# Mutating a minibinder against the copper chaperone PCu(A)C

The target was the copper chaperone PCu(A)C from Dasania, possibly a single domain of it.

Target sequence: MRIIVTCLLLMMAGWVQAELKIEQAYVRGLPPGQPNTAAFMSLNNTGSQPLTLTAISSPAAQSVELHTSRQHGDMVHMEKLDSLQIAAAETVVLQPGGHHLMLLGLHQPLAEGDSVILQFSFSDGSQTSAKLAVRSVLNEPAAQQHQHHH

Starting binder sequence: SPEAVRRGYRRLMRRLQRMVEEDQRKLAAGGLGEEERRETEQRIKDIRHTMMILREAHAHFERKVRAAQ

The two are predicted to dock like this:
Amino acid sequence: MRIIVTCLLLMMAGWVQAELKIEQAYVRGLPPGQPNTAAFMSLNNTGSQPLTLTAISSPAAQSVELHTSRQHGDMVHMEKLDSLQIAAAETVVLQPGGHHLMLLGLHQPLAEGDSVILQFSFSDGSQTSAKLAVRSVLNEPAAQQHQHHH
Amino acid sequence: SPEAVRRGYRRLMRRLQRMVEEDQRKLAAGGLGEEERRETEQRIKDIRHTMMILREAHAHFERKVRAAQ
């Protein structure tokens, strides 16, 4: 009995957790019919070694990609990045107009009050996950807390 | 269908633009309290960030559609 339980615990201890704090994170909520959206956050490497982000995934979308974008007048110049290096003790900010995550092929609409799970994988084989709040500028009627009009 | 996504995108962008213009008119008219003014300015900023995200998301959609042809 004890030997079997010990073997199971050893098998489950094979996962490596990245020393990364994910802060101020959210996904942009959009109306139904929009298949893609973006996520933003601060990535704070609290460890003593560099981390190289190489993959992101989510059950909420077909794929998640790391992008950088630059607005020049009315034109958006966008590029997919294959990786992002985060030096030891460094914070990298993912924000509109800079580096950010694209959630591509959403399986369902995301509204304010929803949450999205992202899974991050690094070149050293470590991983981390984050639960992101959905934020919307449209303030859907069902998402309003109180009506101030009578 | 791709056409439905395009119609939704254009409708949403127009709606967001009208929301920005309405808030800009509120600021220009004056008479807002300090808290309401700050909230209105923040809402404009948030809407503009959403429009930027939508443009990028829609550009990706169009590239995917073109690649599938």
């Amino acid at each position: 009995m004890r030997i079997i339980v010990t073997c199971l615990l050893l098998m489950m201890a094979g996962w490596v957790q990245a020393e990364l704090k994910i802060e101020q994170a959210y996904v942009r909520g959009l109306p139904p019919g929009q298949p893609n959206t973006a996520a933003f956050m601060s990535l704070n490497n609290t460890g003593s070694q560099p981390l190289t982000l190489t993959a992101i995934s989510s059950p909420a979308a077909q794929s998640v990609e790391l992008h950088t974008s630059r607005q020049h007048g009315d034109m958006v110049h966008m590029e997919k990045l294959d990786s992002l290096q985060i030096a030891a003790a460094e914070t990298v900010v993912l924000q509109p107009g800079g580096h950010h995550l694209m959630l591509l092929g959403l399986h369902q609409p995301l509204a304010e009050g929803d949450s999205v799970i992202l899974q991050f994988s690094f070149s050293d084989g470590s991983q981390t996950s984050a639960k992101l709040a959905v934020r919307s500028v449209l303030n859907e009627p069902a998402a309003q807390q109180h009506q101030h009009h009578h | 269908s791709p056409e439905a996504v395009r119609r939704g995108y254009r409708r949403l962008m127009r709606r967001l633009q009208r929301m920005v213009e309405e808030d800009q008119r509120k600021l220009a008219a004056g008479g807002l309290g300090e808290e309401e003014r700050r909230e209105t300015e923040q809402r404009i900023k948030d809407i503009r960030h959403t429009m930027m995200i939508l443009r990028e998301a829609h550009a990706h959609f169009e590239r995917k559609v073109r690649a599938a042809q």

All structures and binding effects described here were predicted by computation, and none was measured.

## Step 1: T50I

Thr50, in the binder's second helix, hydrogen-bonded to the target's Arg28 and lay against both it and Val137. With isoleucine there, predicted binding was essentially unchanged, so the starting design remained the parent, the best design so far. Ile50 only grazed Arg28, and contacts shifted elsewhere, without a clear net cost.

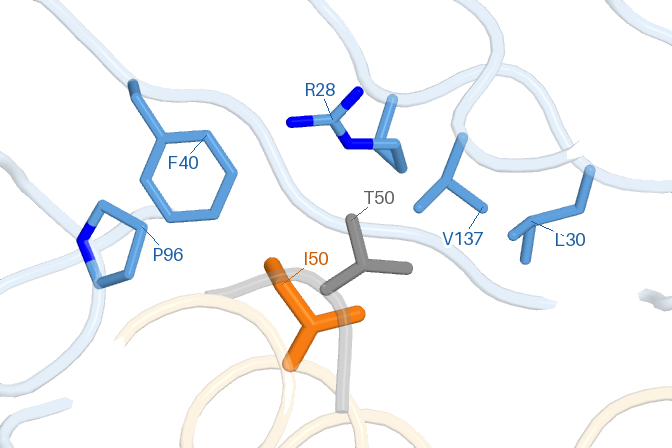
T50I near the target's Arg28 and Val137, with the old side chain in gray, the new one in orange and target residues in blue. Here and below, any dashes link polar atoms that lie close in one sampled model; the discussion ignores those that don't recur across predictions.

## Step 2: D46S

Asp46, a turn earlier in that helix, only brushed the target's Val137. Serine left predicted binding about the same and was not kept. The binder shifted on the target, but Ser46 remained just as peripheral.

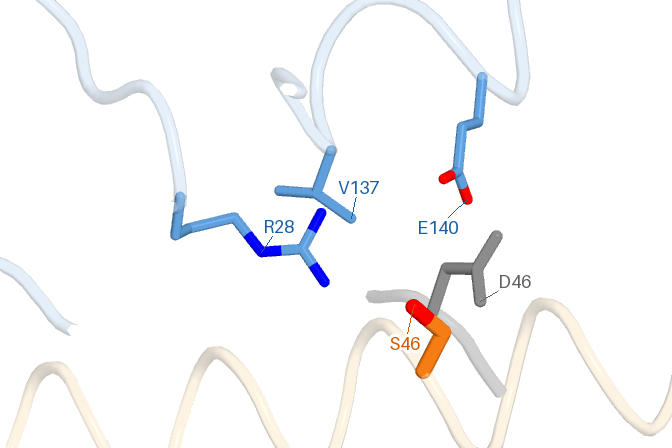
D46S with the target's Arg28, Val137 and Glu140.

## Step 3: H60W

His60, farther along the second helix, rested on the target's Leu104. Predicted binding was unchanged with tryptophan, and the parent stayed. The larger ring met the same leucine, apparently gaining nothing from its extra surface.

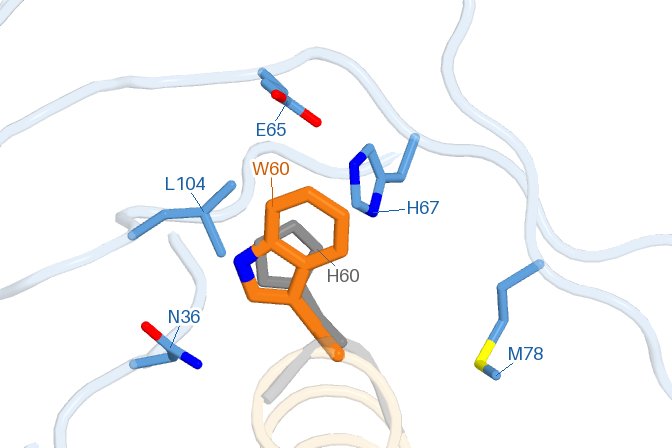
H60W with the target's His67, Met78 and Leu104.

## Step 4: K64R

Near the binder's C-terminus, Lys64 hydrogen-bonded to the target's Gln62. Arginine made no real difference to predicted binding and was set aside. It scarcely reached Gln62, suggesting that this bond contributed little.

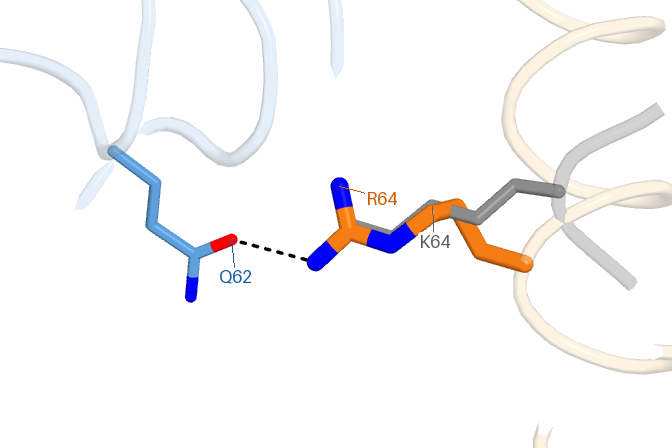
K64R beside the target's Gln62.

## Step 5: H49D

His49, in the second helix, lay against Pro96 in a target loop. Aspartate made predicted binding much stronger, and this design became the parent. Asp49 still touched Pro96, while the binder's Met52 lost contact with it. These contacts do not explain the gain, though a shorter, negatively charged side chain may have suited the site.

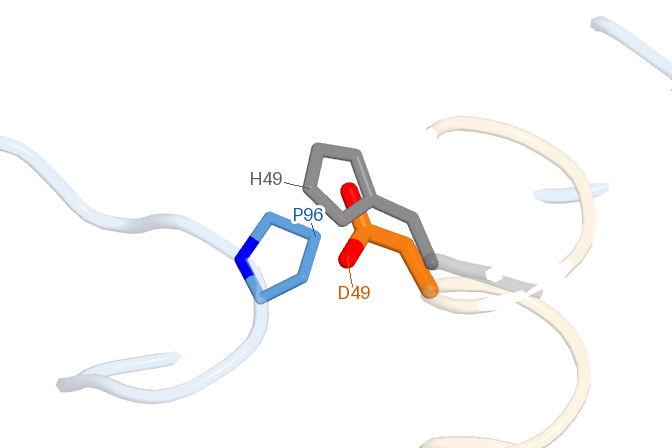
H49D beside the target's Pro96.

## Step 6: D49Q

The binder's new Asp49, on the target's Pro96, was changed to glutamine. Predicted binding was reduced, so aspartate stayed. Gln49 also touched Pro96. Since histidine and glutamine both made that contact and both did worse, aspartate's charge or compactness probably mattered.

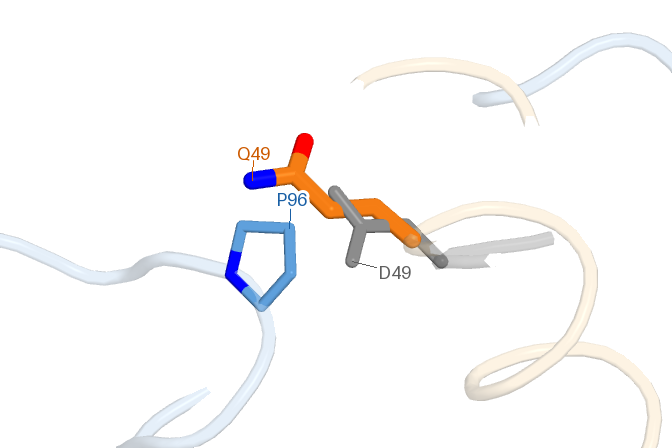
D49Q beside the target's Pro96.

## Step 7: L54Q

Leu54, in the second helix, sat against the target's Leu30. Glutamine left predicted binding unchanged and was not adopted. It preserved the Leu30 contact, so this position seemed to tolerate a neutral polar group.

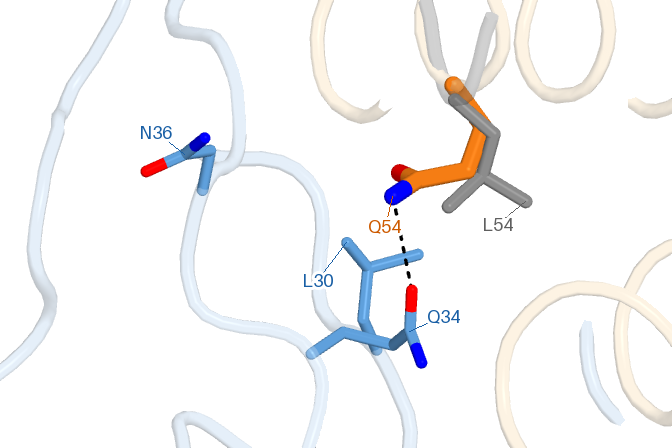
L54Q with the target's Leu30, Gln34 and Asn36.

## Step 8: L54K

The same binder leucine, on the target's Leu30, was next replaced by lysine. Predicted binding was far weaker, and leucine was retained. Lys54 touched Leu30 and Gln34, and hydrogen-bonded to Gln34 and the backbone of Asn36. Those bonds may not have repaid the cost of drawing a positive charge out of water.

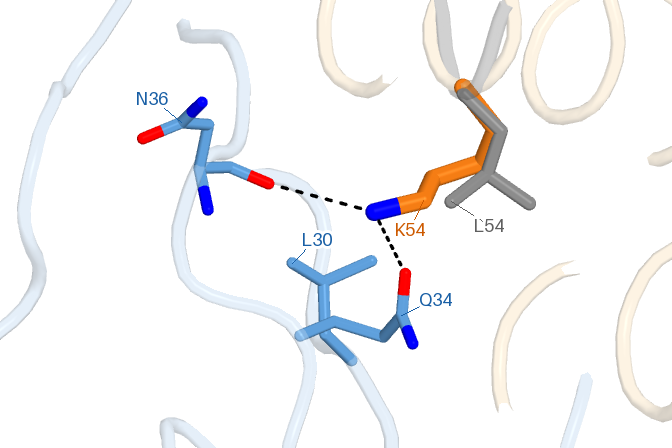
L54K with the target's Leu30, Gln34 and Asn36.

## Step 9: E56P

Glu56, in the second helix, hydrogen-bonded to the target's His67 and His100 and pressed against Met78, His100 and Met102. With proline, predicted binding was about the same, and the parent was kept. Pro56 touched only Met78, while the binder's Met52 regained the target's Pro96. Why the lost bonds and a helix-straining residue cost so little was unclear.

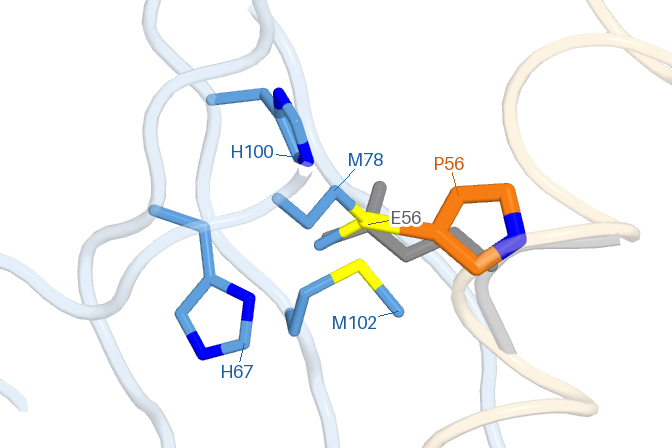
E56P with the target's His67, Met78, His100 and Met102.

## Step 10: K26Y

Lys26, in the binder's first helix, had no consistent contact with the target. Predicted binding was unchanged by tyrosine, which was not carried forward. Tyr26 brushed His148 and His149 at the target's C-terminus, probably too lightly to matter.

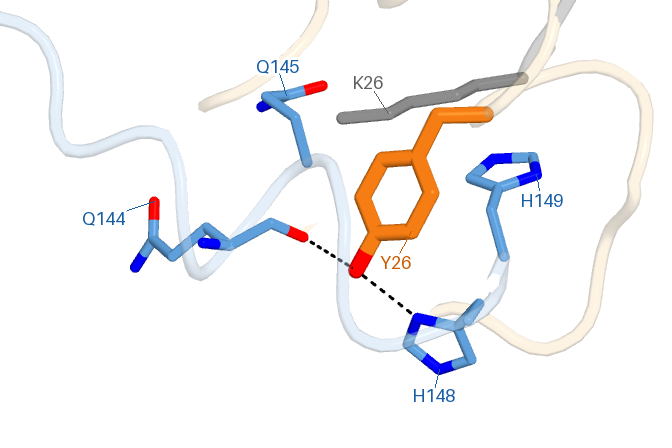
K26Y near the target's His148 and His149.

## Step 11: Y9D

Tyr9, early in the first helix, grazed the target's Gln34. Aspartate weakened predicted binding and was dropped. Asp9 hydrogen-bonded to Gln34, but amid other shifts the binder's Val5 left the target's Pro35, and its Ala57 lost a backbone hydrogen bond to Asn36. Those losses may have outweighed the gains.

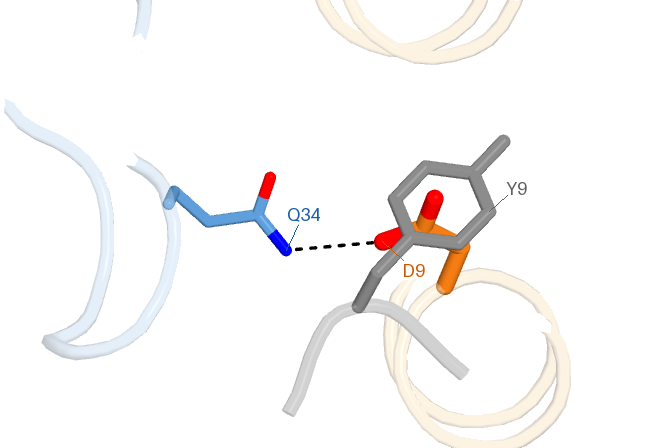
Y9D beside the target's Gln34.

## Step 12: T50V

The binder's Thr50, hydrogen-bonded to the target's Arg28 and touching Val137, was changed to valine. Predicted binding was reduced, so threonine stayed. Val50 touched both residues but lacked the hydroxyl for the bond, and the binder's Ile47 lost Val137. Isoleucine had incurred the same losses without penalty in the earlier parent, so their importance may depend on the replacement or its surroundings.

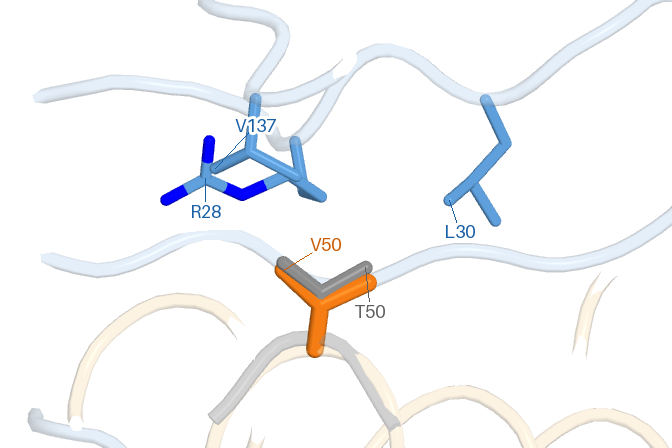
T50V with the target's Arg28, Leu30 and Val137.

## Step 13: L54V

The binder's Leu54, against the target's Leu30, was shortened to valine. Predicted binding held steady, and the parent was unaltered. Val54 still reached Leu30. Together with glutamine and lysine, this suggested that avoiding positive charge mattered more here than exact size.

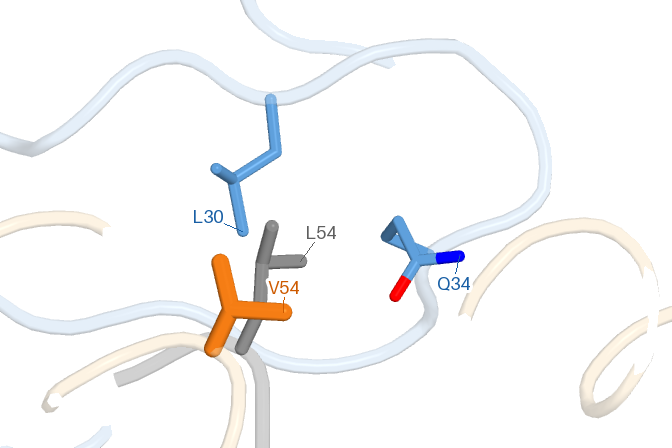
L54V with the target's Leu30 and Gln34.

## Step 14: G8N

Gly8, in the first helix, made only glancing contact with the target's Gln34. Asparagine left predicted binding unchanged and was not kept. It skimmed Pro32, Gly33 and Gln34, apparently without settling against that loop.

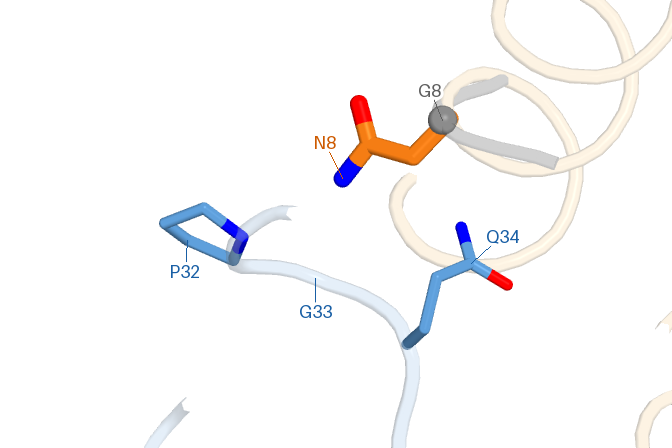
G8N with the target's Pro32, Gly33 and Gln34.

## Step 15: E56L

Leucine replaced the binder's Glu56, which bonded to the target's His67 and His100 and touched Met78 and Met102. Predicted binding was weaker, and glutamate remained. Leu56 lay against Ser69 and Met78, with neither histidine bond. Proline had also lost those bonds, so leucine's greater hydrophobic bulk beside polar residues may have been the problem.

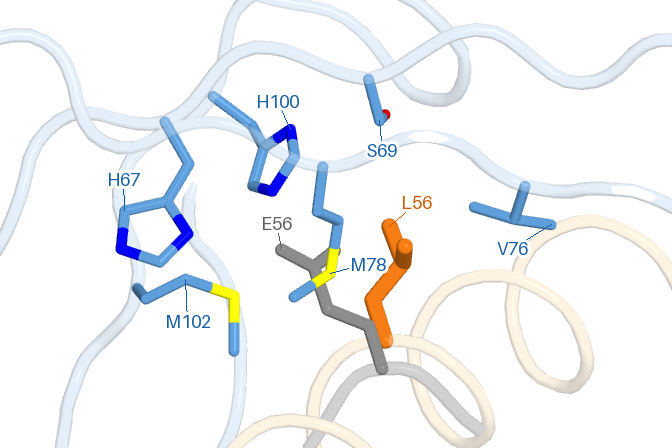
E56L with the target's His67, Ser69, Met78 and His100.

## Step 16: L12I

Leu12, in the first helix, rested on the target's Pro31. Its isomer isoleucine reduced predicted binding and was discarded. Ile12 touched both Pro31 and Gln34, and the binder's Leu16 reached the target's Leu138. These added contacts do not explain the decline, but branching close to the backbone may have fitted less well.

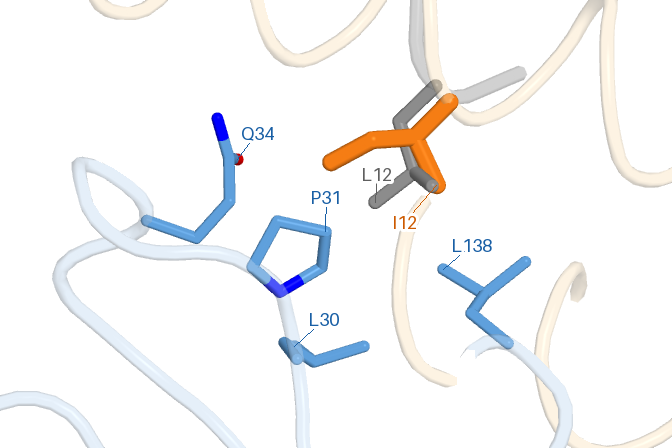
L12I with the target's Pro31, Gln34 and Leu138.

## Step 17: I53D

Ile53, in the second helix, lay on the target's strand residues Ala38 and Phe40. Predicted binding improved with aspartate, and the design carrying both H49D and I53D became the parent. Asp53 gave up Phe40 but kept Ala38 and formed a salt bridge with Arg28, while the binder's Met52 regained the target's Pro96. Pairing with the arginine's positive charge was the likeliest benefit.

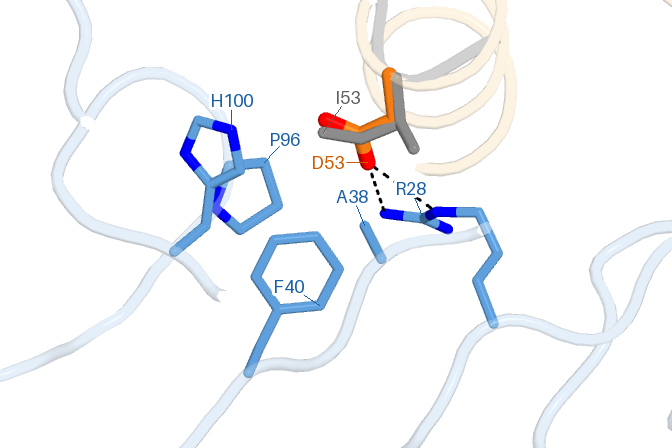
I53D with the target's Arg28, Ala38 and Phe40.

## Step 18: V5A

Val5, near the binder's N-terminus, leaned on the target's Pro35. With alanine, predicted binding was weaker, so valine stayed. Ala5 merely grazed Gly33 and Gln34, and the binder's Lys64 lost its bond to the target's Gln62. A lone methyl group was probably too short to cover the proline.

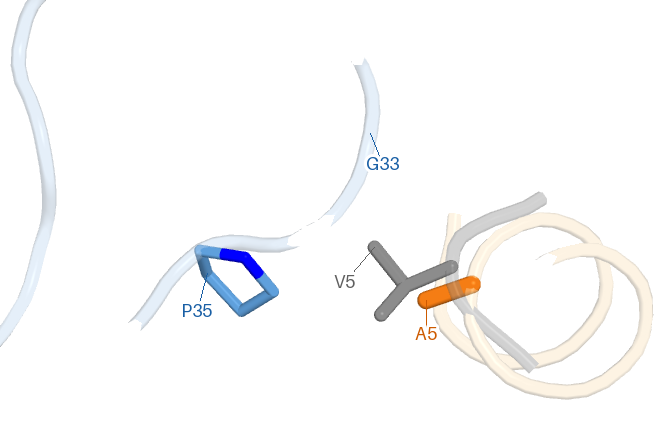
V5A with the target's Gly33 and Pro35.

## Step 19: L12Q

The binder's Leu12, now touching the target's Pro31 and Gln34, was changed to glutamine. Predicted binding was greatly reduced, and the parent stood. Gln12 kept only Pro31. The binder's Val5 and Asp53 lost the target's Pro35 and Ala38, respectively, although new contacts formed elsewhere, including a hydrogen bond from His60 to the target's His67. Given the isoleucine result, this site seemed to favor both leucine's shape and its nonpolar character.

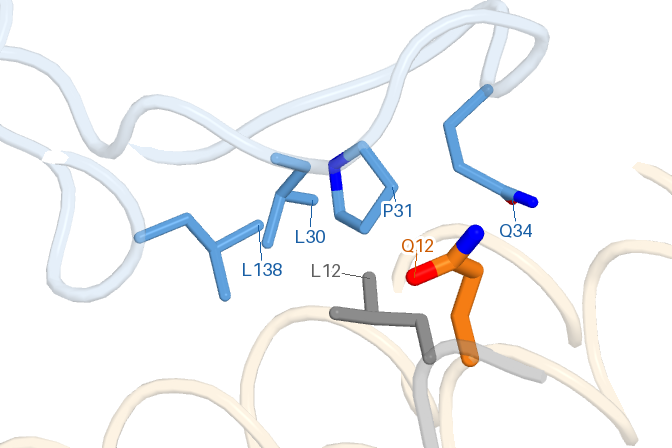
L12Q with the target's Pro31, Gln34 and Leu138.

## The resulting design

The best design carried H49D and I53D. Its predicted binding was much stronger than that of the starting design, and its interface was modelled with confidence.

Final binder sequence: SPEAVRRGYRRLMRRLQRMVEEDQRKLAAGGLGEEERRETEQRIKDIRDTMMDLREAHAHFERKVRAAQ

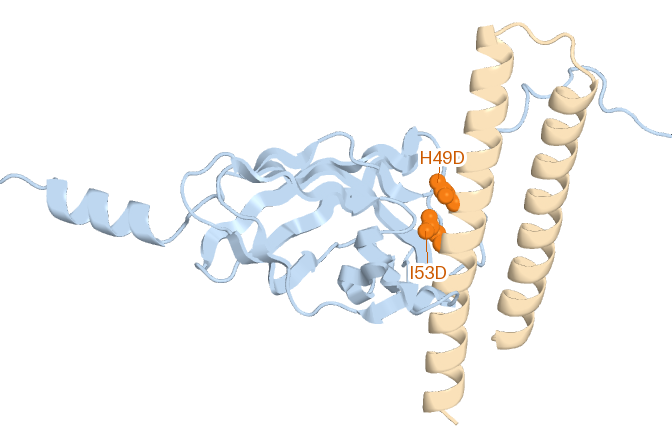
The final complex, with the target in pale blue, the binder in pale orange and the side chains that differ from the start as orange spheres.

## What this target wants from a binder

The predictions favored two aspartates on the binder's second helix, one at 49 beside the target's Pro96 and one at 53 paired with Arg28. They also supported keeping Thr50, which hydrogen-bonded to that arginine, and Glu56, which engaged His67 and His100, although each had one tolerated replacement. Binder position 54 accepted leucine, valine or glutamine against the target's Leu30.

On the first helix, the predictions favored nonpolar side chains against the target's proline-rich loop: Leu12 on Pro31 and Val5 on Pro35. The binder's Arg15, Met19 and Ile47 also met the target around Val137 to Glu140, but were never varied. Mutations at binder positions 8, 26, 46, 60 and 64 offered no predicted gain.

The predictions argued most strongly against lysine at 54 and glutamine at 12, and also against alanine at 5, aspartate at 9, isoleucine at 12, glutamine at 49, valine at 50 and leucine at 56. Extra contacts or hydrogen bonds were no guarantee of stronger predicted binding, which seemed to depend more on matching charge and shape to each site.